The target was 5-formyltetrahydrofolate cyclo-ligase from Flavobacteriales: MKKNVRKEYLAKRKQFTTTEINAWSLKIADIFLNSEFTQHQTFHVFLSMPKFNEVNTQYIIDELLRQGKDVVVPKMDGKQLLSCPYTNETKLVKNSWGIMEPESNQEVSPDKIDVVIVPMLISDAKGNRIGYGGGFYDRFLSSLDEKTKFVGVNFFESVKEDIPREEFDVLLDYLITPNDIYKFDK

The starting design was a 70-residue minibinder: QTPKEKAFDKFFKIQEEFAKQAGEKPEEFMDLEIEMMDDIEEAKTEEEFEKLLEEFREEFKEKLEEILKQ

A model of the two together, with the target as the first chain:
């Protein structure tokens, strides 16, 4: 069931042009940056892979850095995601999966992360999400402090139908689309 | 260490070795690699894990041969 939904939304997303992706990503960034999230100091933000037609997070990253915020980005380590400091001077390398990540293994403690920007393919009205598979973000999010805000970003609005949830899946706190910010009721 | 954890460790070693030999992989390989991880997560017995790992080794070998043939 989840495999089929994952494939469906990957296919839908692959139809978008770079122009559309960047325009919608700017709207998402504008909504995020005008929110109260920017009162916090430390942000975990995934680095977008253009070939997967992801939300382009560079607009968020650039402004957070300009404001003097601490940005951390994921680095793969087996099933785990490390949280590595990121600046415009950070050397990025391609890992064995073909993903760009920091060369350094320097980490920031999970308890210092205030806000996580969460990648996904689709979410439902309760804050469940379907990601790319493999459970990387569910494992990562489950390791974080209860204070940390989980903010999903997506081009698609949440679907009305309930997404099948496994016991260890972690719920989002918010979703930002090009249209608006939505808070999930927990 | 559980059998599932051992299976993931073996999978990552196989994947890493493949990547060293392959160089620049086609993009669809990441989808395949994630499906392999999902298969390990769903499996329950050591026999299932070993069968999956053998299938993964064979699939990586076939893909490597395709890449090197070019």
């Amino acid at each position: 069931m989840k495999k089929n939904v994952r494939k469906e939304y990957l296919a839908k997303r692959k139809q978008f042009t770079t122009t559309e992706i960047n325009a919608w990503s700017l709207k998402i960034a504008d909504i995020f940056l005008n929110s109260e999230f920017t009162q916090h100091q430390t942000f975990h933000v995934f680095l977008s892979m253009p070939k997967f037609n992801e939300v382009n997070t560079q607009y968020i990253i650039d402004e957070l850095l300009r404001q003097g915020k601490d940005v951390v980005v994921p680095k793969m380590d087996g099933k785990q995601l490390l949280s590595c400091p990121y600046t415009n001077e950070t050397k990025l390398v391609k890992n064995s999966w073909g993903i760009m990540e920091p060369e350094s293994n320097q980490e920031v403690s999970p308890d210092k992360i205030d806000v996580v920007i969460v990648p996904m393919l689709i979410s439902d009205a309760k804050g469940n999400r379907i990601g790319y598979g493999g459970g990387f973000y569910d494992r990562f999010l489950s390791s974080l402090d209860e204070k940390t805000k989980f903010v999903g970003v997506n081009f698609f609005e949440s679907v009305k139908e309930d997404i099948p949830r496994e016991e260890f899946d972690v719920l989002l706190d918010y979703l930002i689309t090009p249209n608006d910010i939505y808070k999930f009721d927990k | 260490q559980t059998p599932k954890e051992k299976a993931f460790d073996k999978f990552f070693k196989i994947q890493e070795e493949f990547a060293k030999q392959a160089g620049e992989k086609p993009e669809e390989f990441m989808d395949l690699e994630i499906e392999m991880m999902d298969d390990i997560e769903e499996a329950k017995t050591e026999e299932e894990f070993e069968k999956l790992l053998e299938e993964f080794r064979e699939e990586f070998k076939e893909k490597l041969e395709e890449i090197l043939k070019q």

The site on the target combined a hydrophobic patch, including Phe52, Trp97, Tyr132 and Phe136, with basic residues such as Lys3, Arg6, Lys51, Lys79 and Lys94. The binder met it with two helices and their connecting loop. Binder residues Phe11, Phe12 and Gln15 from the first helix and Met30, Glu33 and Met37 from the second gathered around target Trp97, while the binder's Glu24, Asp38 and Asp39 formed salt bridges.

All structures and binding changes here were computed by a predictive model, and none was measured. Each candidate was made from the baseline, the best design up to that point, and compared with it.

The first candidate was F8E/Q15Y/M30E. Binder Phe8 had rested against target Lys79, Gln15 had hydrogen-bonded to target Ser96 and touched Trp97, and Met30 had lain against target Phe52, Trp97 and Ile99. The predicted binding outlook was strongly negative. The model could not place the binder reliably. A carboxylate facing the hydrophobic patch was a plausible liability, though its effect could not be separated from the other two.

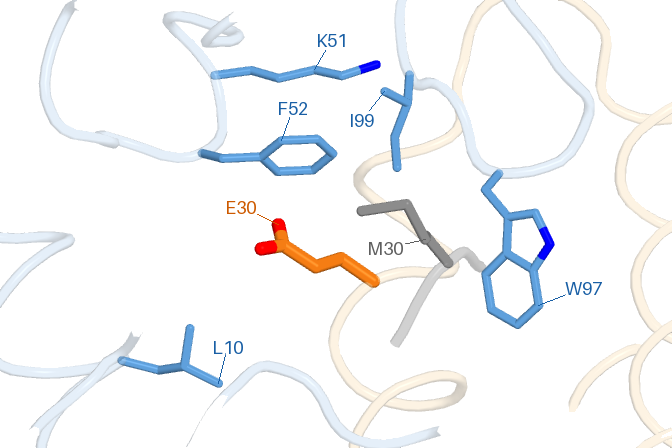
M30E is shown with target Leu10, Lys51, Phe52, Trp97 and Ile99, with the old side chain gray, the new one orange and target residues blue. These views use one predicted model apiece and draw its polar contacts as dashes; the description keeps to bonds found in a majority of the models.

F8I changed only the first-helix ring that lay against target Lys79. The replacement deserved a look because it was predicted to impair binding severely. No dependable pose emerged. Hydrophobicity alone was apparently insufficient here, perhaps because a short, branched isoleucine cannot cover a lysine's methylene chain as a flat ring does.

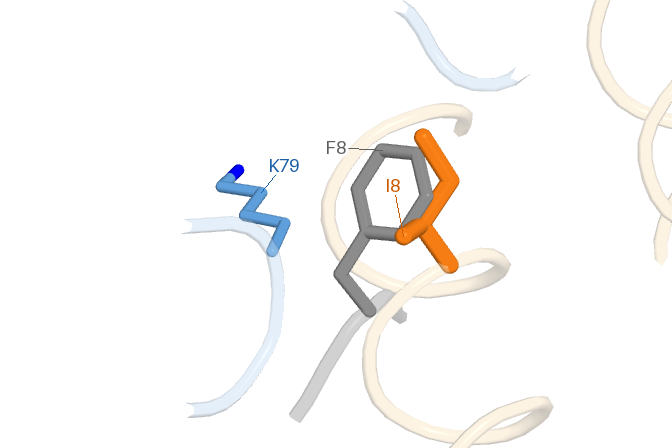
F8I is shown beside target Lys79.

Q15M replaced the binder amide that hydrogen-bonded to both the side chain and backbone of target Ser96, next to Trp97. The binder bearing it underperformed the baseline in the prediction. Its placement was uncertain, but methionine offers similar reach with no hydrogen-bond donor, which suggested that polarity mattered at this position.

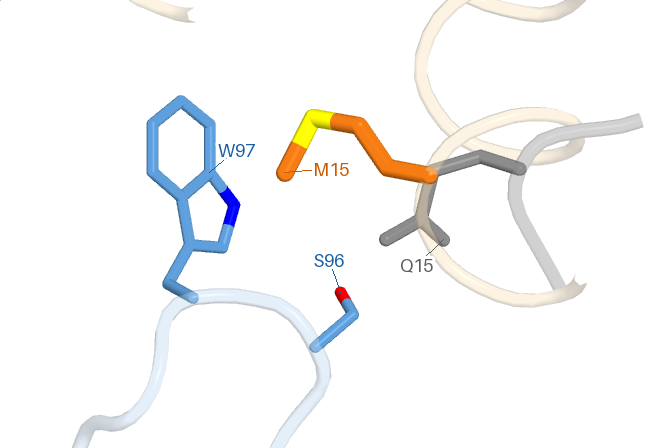
Q15M is shown with target Ser96 and Trp97.

M30L altered the second-helix side chain spanning target Phe52, Trp97 and Ile99. Introducing it decreased the predicted affinity. Leu30 kept only Phe52 of those partners, although binder Asp31 gained a salt bridge to target Lys14 and binder Ile34 also reached Phe52. Those gains seemingly did not make up for losing methionine's longer, more flexible reach across the patch.

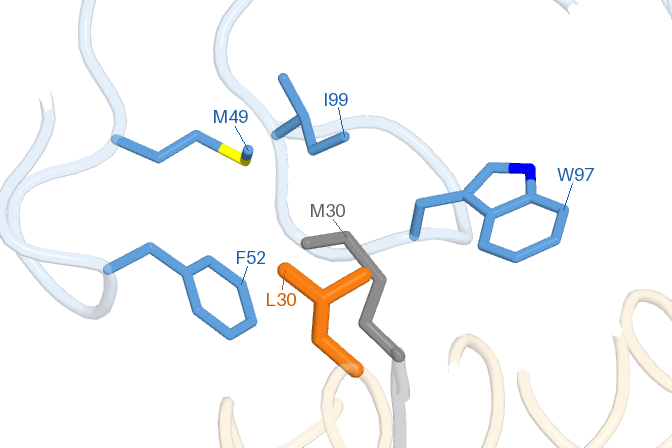
M30L is shown among target Met49, Phe52, Trp97 and Ile99.

F11Y/A19Y/E41R involved both helices. Binder Phe11 had contacted target Trp97, Ala19 had sat against target Ser96, and Glu41 had only grazed target Arg139. As far as predicted binding went, the combination was highly detrimental. There was no trustworthy pose to interpret. Added bulk against the target loop and a positive charge near a basic surface were both possible causes.

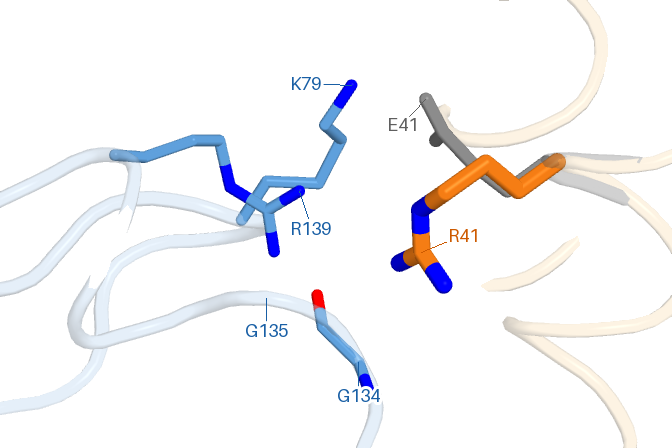
E41R, laid onto the earlier design's pose, is shown with target Lys79, Gly134, Gly135 and Arg139.

F8Y/E24L/K25L added a hydroxyl to the ring beside target Lys79 and replaced two binder loop residues. Glu24 had paired with target Lys94, and Lys25 had hydrogen-bonded to the backbone of target Ser96. Following these replacements, computed binding was greatly reduced, and the model settled on no clear arrangement. Leucine side chains can make neither polar interaction, although the tyrosine may also have contributed.

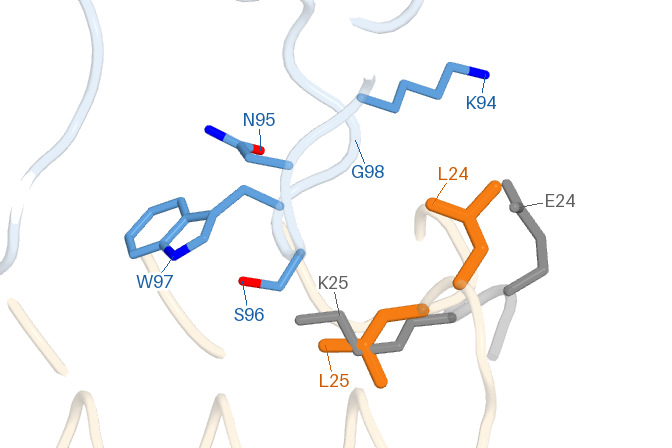
E24L and K25L are shown beside the target stretch from Lys94 to Gly98.

E16D shortened a first-helix acid that had no consistent contact with the target. Its predicted binding outlook was positive, and it became the baseline. Asp16 hydrogen-bonded to target Ser96, while binder Gln15 exchanged its hydrogen bonds to that serine for simple packing. Binder Glu41 also gained a salt bridge to target Lys79. The shorter side chain probably held its carboxylate where the serine could use it, though the accompanying adjustments may have helped too.

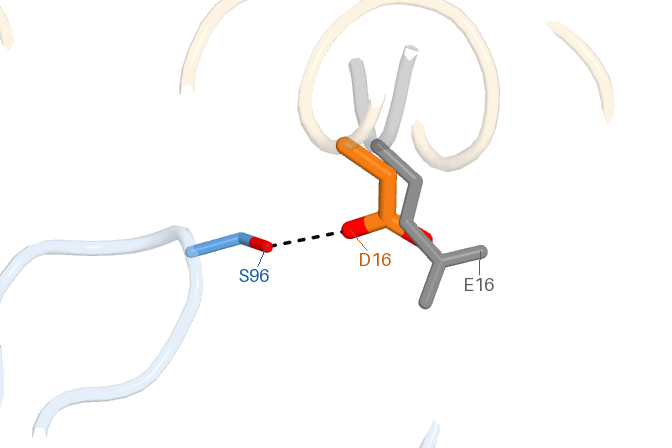
E16D is shown beside target Ser96.

With Asp16 carried forward, E24I removed the binder loop's charge partner for target Lys94. This one merited attention because it sharply weakened modelled binding. The complex was left poorly defined. A branched hydrocarbon probably suited this position badly, whether through the lost attraction to the lysine or a change in the loop's shape.

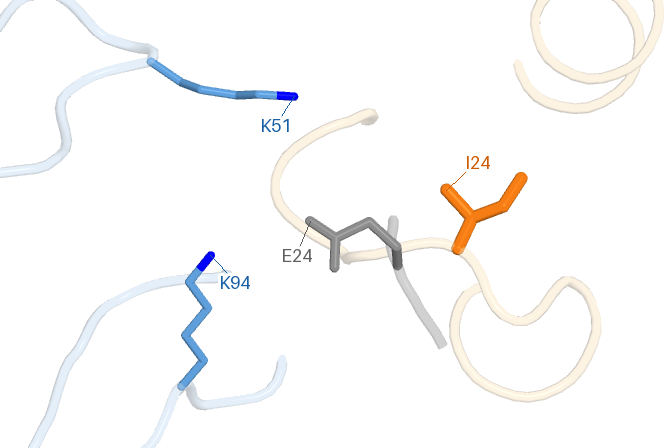
E24I is shown with target Lys51 and Lys94.

F11M/E27Y/E42K replaced binder Phe11, which lay on target Trp97, Glu27, which leaned against target Lys51, and Glu42, which had no regular partner. The resulting binder was predicted to fall far short of the baseline, and it could not be positioned with confidence. Removing two acids and adding a lysine may have weakened attraction to the basic site, but an aromatic ring was lost at the same time.

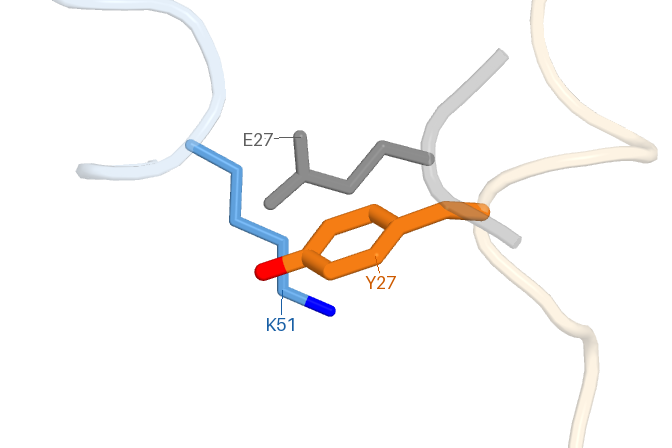
E27Y, laid onto the earlier design's pose, is shown beside target Lys51.

A19Y put a large ring where a first-helix methyl group had touched target Ser96. Introducing it lowered the expected affinity. Tyr19 kept that contact and also reached target Asn95, so the contacts did not explain the loss. A small residue may simply have let the helix sit more comfortably against the target.

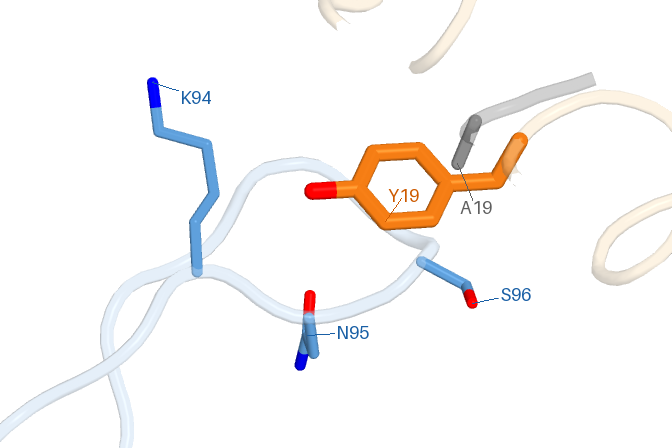
A19Y is shown with target Lys94, Asn95 and Ser96.

In Q15Y/E27D/D39A, the original binder residues had respectively touched target Ser96 and Trp97, rested on target Lys51, and formed a salt bridge with target Lys3. For binding, the set was computed to be very harmful. No reliable geometry resulted, leaving crowding by the tyrosine, a shorter acid and the missing charge pair all as possible explanations.

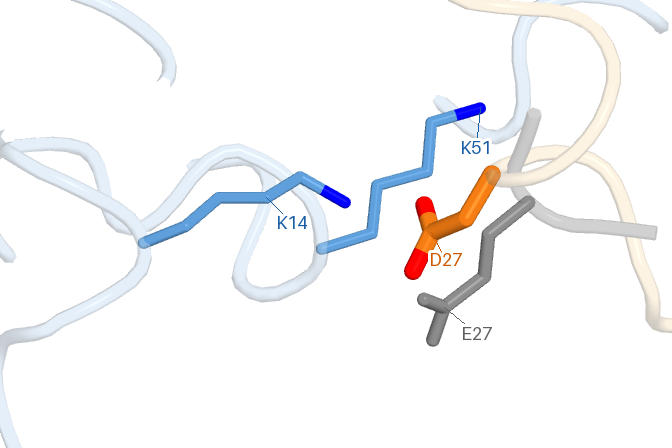
E27D is shown with target Lys14 and Lys51.

F8I/Q15D/E24K changed binder Phe8 beside target Lys79, Gln15 against target Ser96 and Trp97, and Glu24 opposite target Lys94. Following these replacements, predicted binding fell steeply, and the binder's position was unresolved. F8I had already been damaging alone, and reversing the loop's charge next to a target lysine could well have added repulsion.

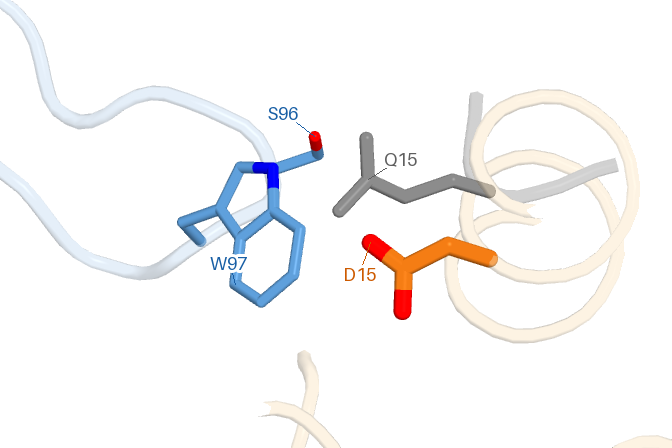
Q15D is shown with target Ser96 and Trp97.

Q15H substituted an imidazole for the binder amide lying against target Ser96 and Trp97. The modelled binding outlook was strongly negative. Histidine can both hydrogen-bond and pack against an aromatic ring, and with no credible pose the cause remained unclear. Its more rigid shape may have fitted poorly in the baseline's arrangement.

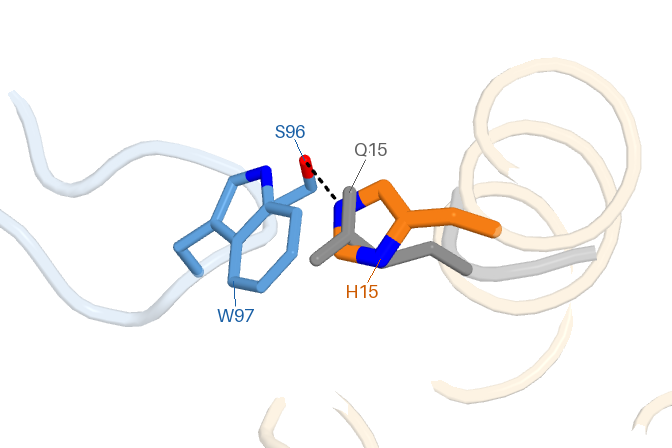
Q15H is shown with target Ser96 and Trp97.

F11I/F12W/D38F changed two binder rings that touched target Trp97, with Phe12 also reaching target Gly78 and Lys79. It also replaced binder Asp38, which had engaged target Arg6 and the Gly134 backbone. The candidate was notable for a large predicted loss of binding. Its contacts could not be read reliably. Phenylalanine cannot reproduce either of the aspartate's polar interactions, and reshaping the aromatic pair may have compounded the problem.

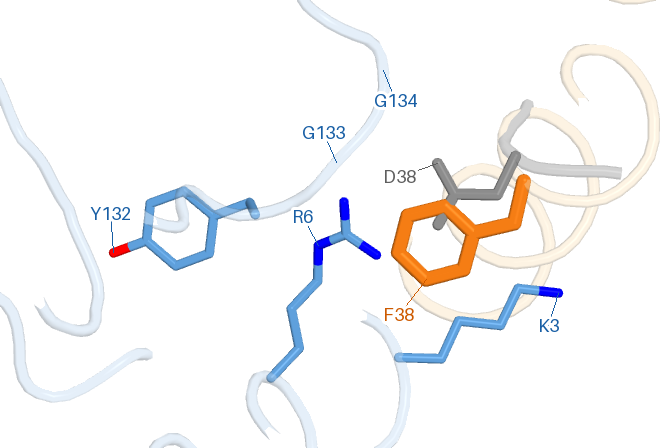
D38F, laid onto the earlier design's pose, is shown with target Lys3, Arg6, Tyr132, Gly133 and Gly134.

E27D, on its own, shortened the second-helix acid resting against target Lys51. The binder bearing it was predicted to underperform the baseline. Asp27 kept the packing and even formed a salt bridge with that lysine, but binder Asp38 lost its hydrogen bond to the backbone of target Gly134. A local gain may therefore have come at the expense of the fit farther along the helix.

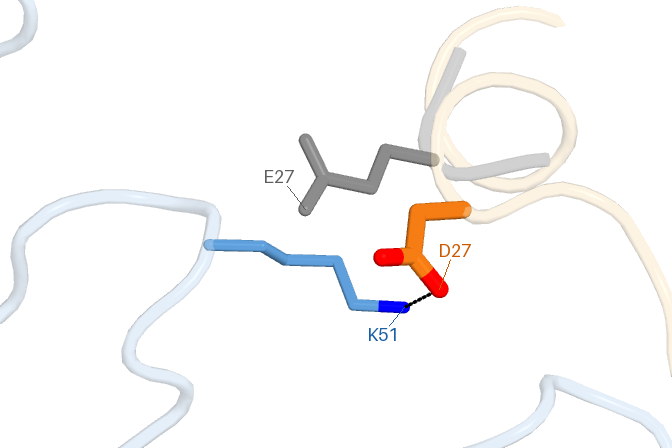
E27D is shown beside target Lys51.

A19S/D38E/E41Q altered binder Ala19 against target Ser96, Asp38 at target Arg6 and Gly134, and Glu41, which paired with target Lys79. Introducing the three greatly decreased the computed affinity and left no convincing pose. Each was chemically modest, but lengthening one salt-bridging acid while neutralizing another could have loosened this end of the second helix. The serine's share was unknown.

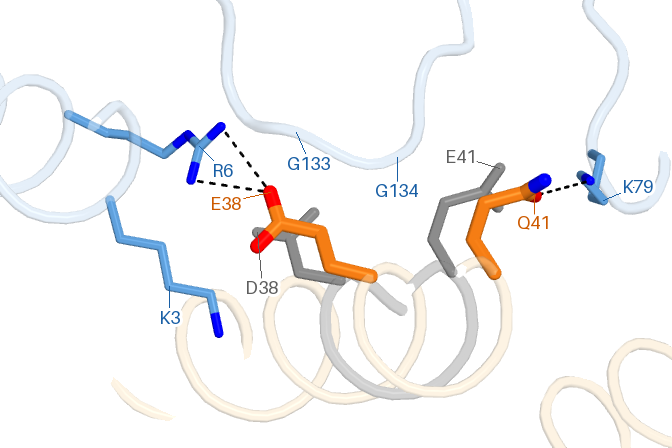
D38E and E41Q are shown with target Lys3, Arg6, Lys79, Gly133 and Gly134.

F11M alone exchanged a first-helix ring contacting target Trp97 for a flexible thioether. In terms of predicted binding, it was severely detrimental. The model gave no firm placement. The ring may have been needed for aromatic packing in this arrangement, or to support the binder's own fold.

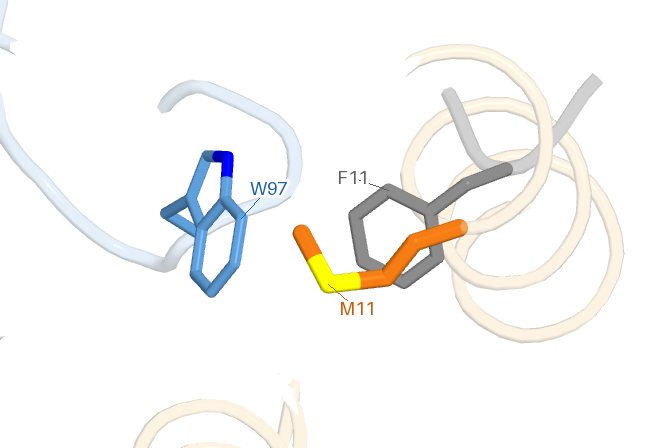
F11M is shown beside target Trp97.

Q15H/E24D/D31E replaced binder Gln15, which lay against target Ser96 and Trp97, Glu24, which paired with target Lys94, and Asp31, which only brushed target Leu10 and Phe52. Following these replacements, predicted binding was greatly enhanced, and the candidate became the baseline. The binder shifted on the target. His15 packed against and hydrogen-bonded to both Ser96 and Trp97, Asp24 used its backbone to hydrogen-bond to Lys94, and Glu31 formed a salt bridge with target Lys14.

The shift also brought binder Asp9 into a salt bridge with target Lys79, Phe12 onto target Phe136, and Pro26 against target Lys94. Meanwhile, binder Phe8, Phe11 and Phe12 lost their respective contacts with target Lys79, Trp97 and Gly78. Since Q15H alone had been strongly unfavorable, one or both acid replacements probably allowed a pose that accommodated the histidine. No single replacement could be credited with the gain.

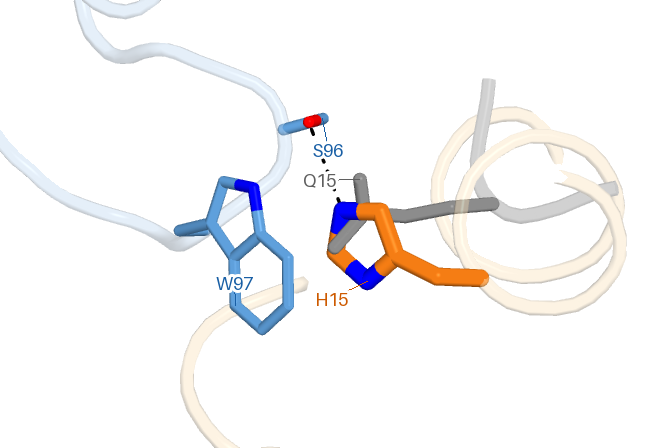
Q15H is shown beside target Ser96 and Trp97.

The best design overall carried Q15H/E16D/E24D/D31E and was predicted to bind far better than the start, with a confidently modelled interface: QTPKEKAFDKFFKIHDEFAKQAGDKPEEFMELEIEMMDDIEEAKTEEEFEKLLEEFREEFKEKLEEILKQ

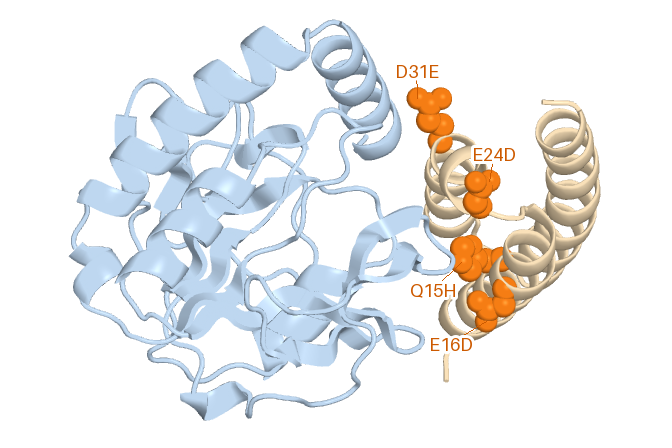
The whole final complex is shown with the target pale blue, the binder pale orange and the side chains that differ from the start as orange spheres.

Taken together, the predictions favored a binder that engaged target Ser96 and Trp97 closely while covering the neighboring hydrophobic surface. On the first helix, that meant an aromatic Phe12, a small Ala19 and a hydrogen-bonding side chain at position 15, where histidine succeeded only alongside Asp24 and Glu31. Aspartate at position 16 was the one replacement that helped on its own. On the second helix, flexible Met30 was preferred to leucine and ended up against target Met49, Phe52 and Tyr132, with binder Ile34 and Met37 extending the nonpolar contact.

Around that core, the predictions favored acids facing the target's basic residues: binder Asp9 with Lys79, Glu27 with Lys94, Glu28 with Lys51, Glu31 with Lys14, Asp38 with Arg6 and Asp39 with Lys3. Side-chain length mattered as well as charge, since shortening Glu27 was unfavorable despite a new salt bridge. The predictions argued against hydrophobic replacements such as Met15 or Ile24 in the binder, a bulky ring at position 19, and giving up the rings of Phe8 or Phe11, although those two were tested only before the pose shifted and their contacts were lost.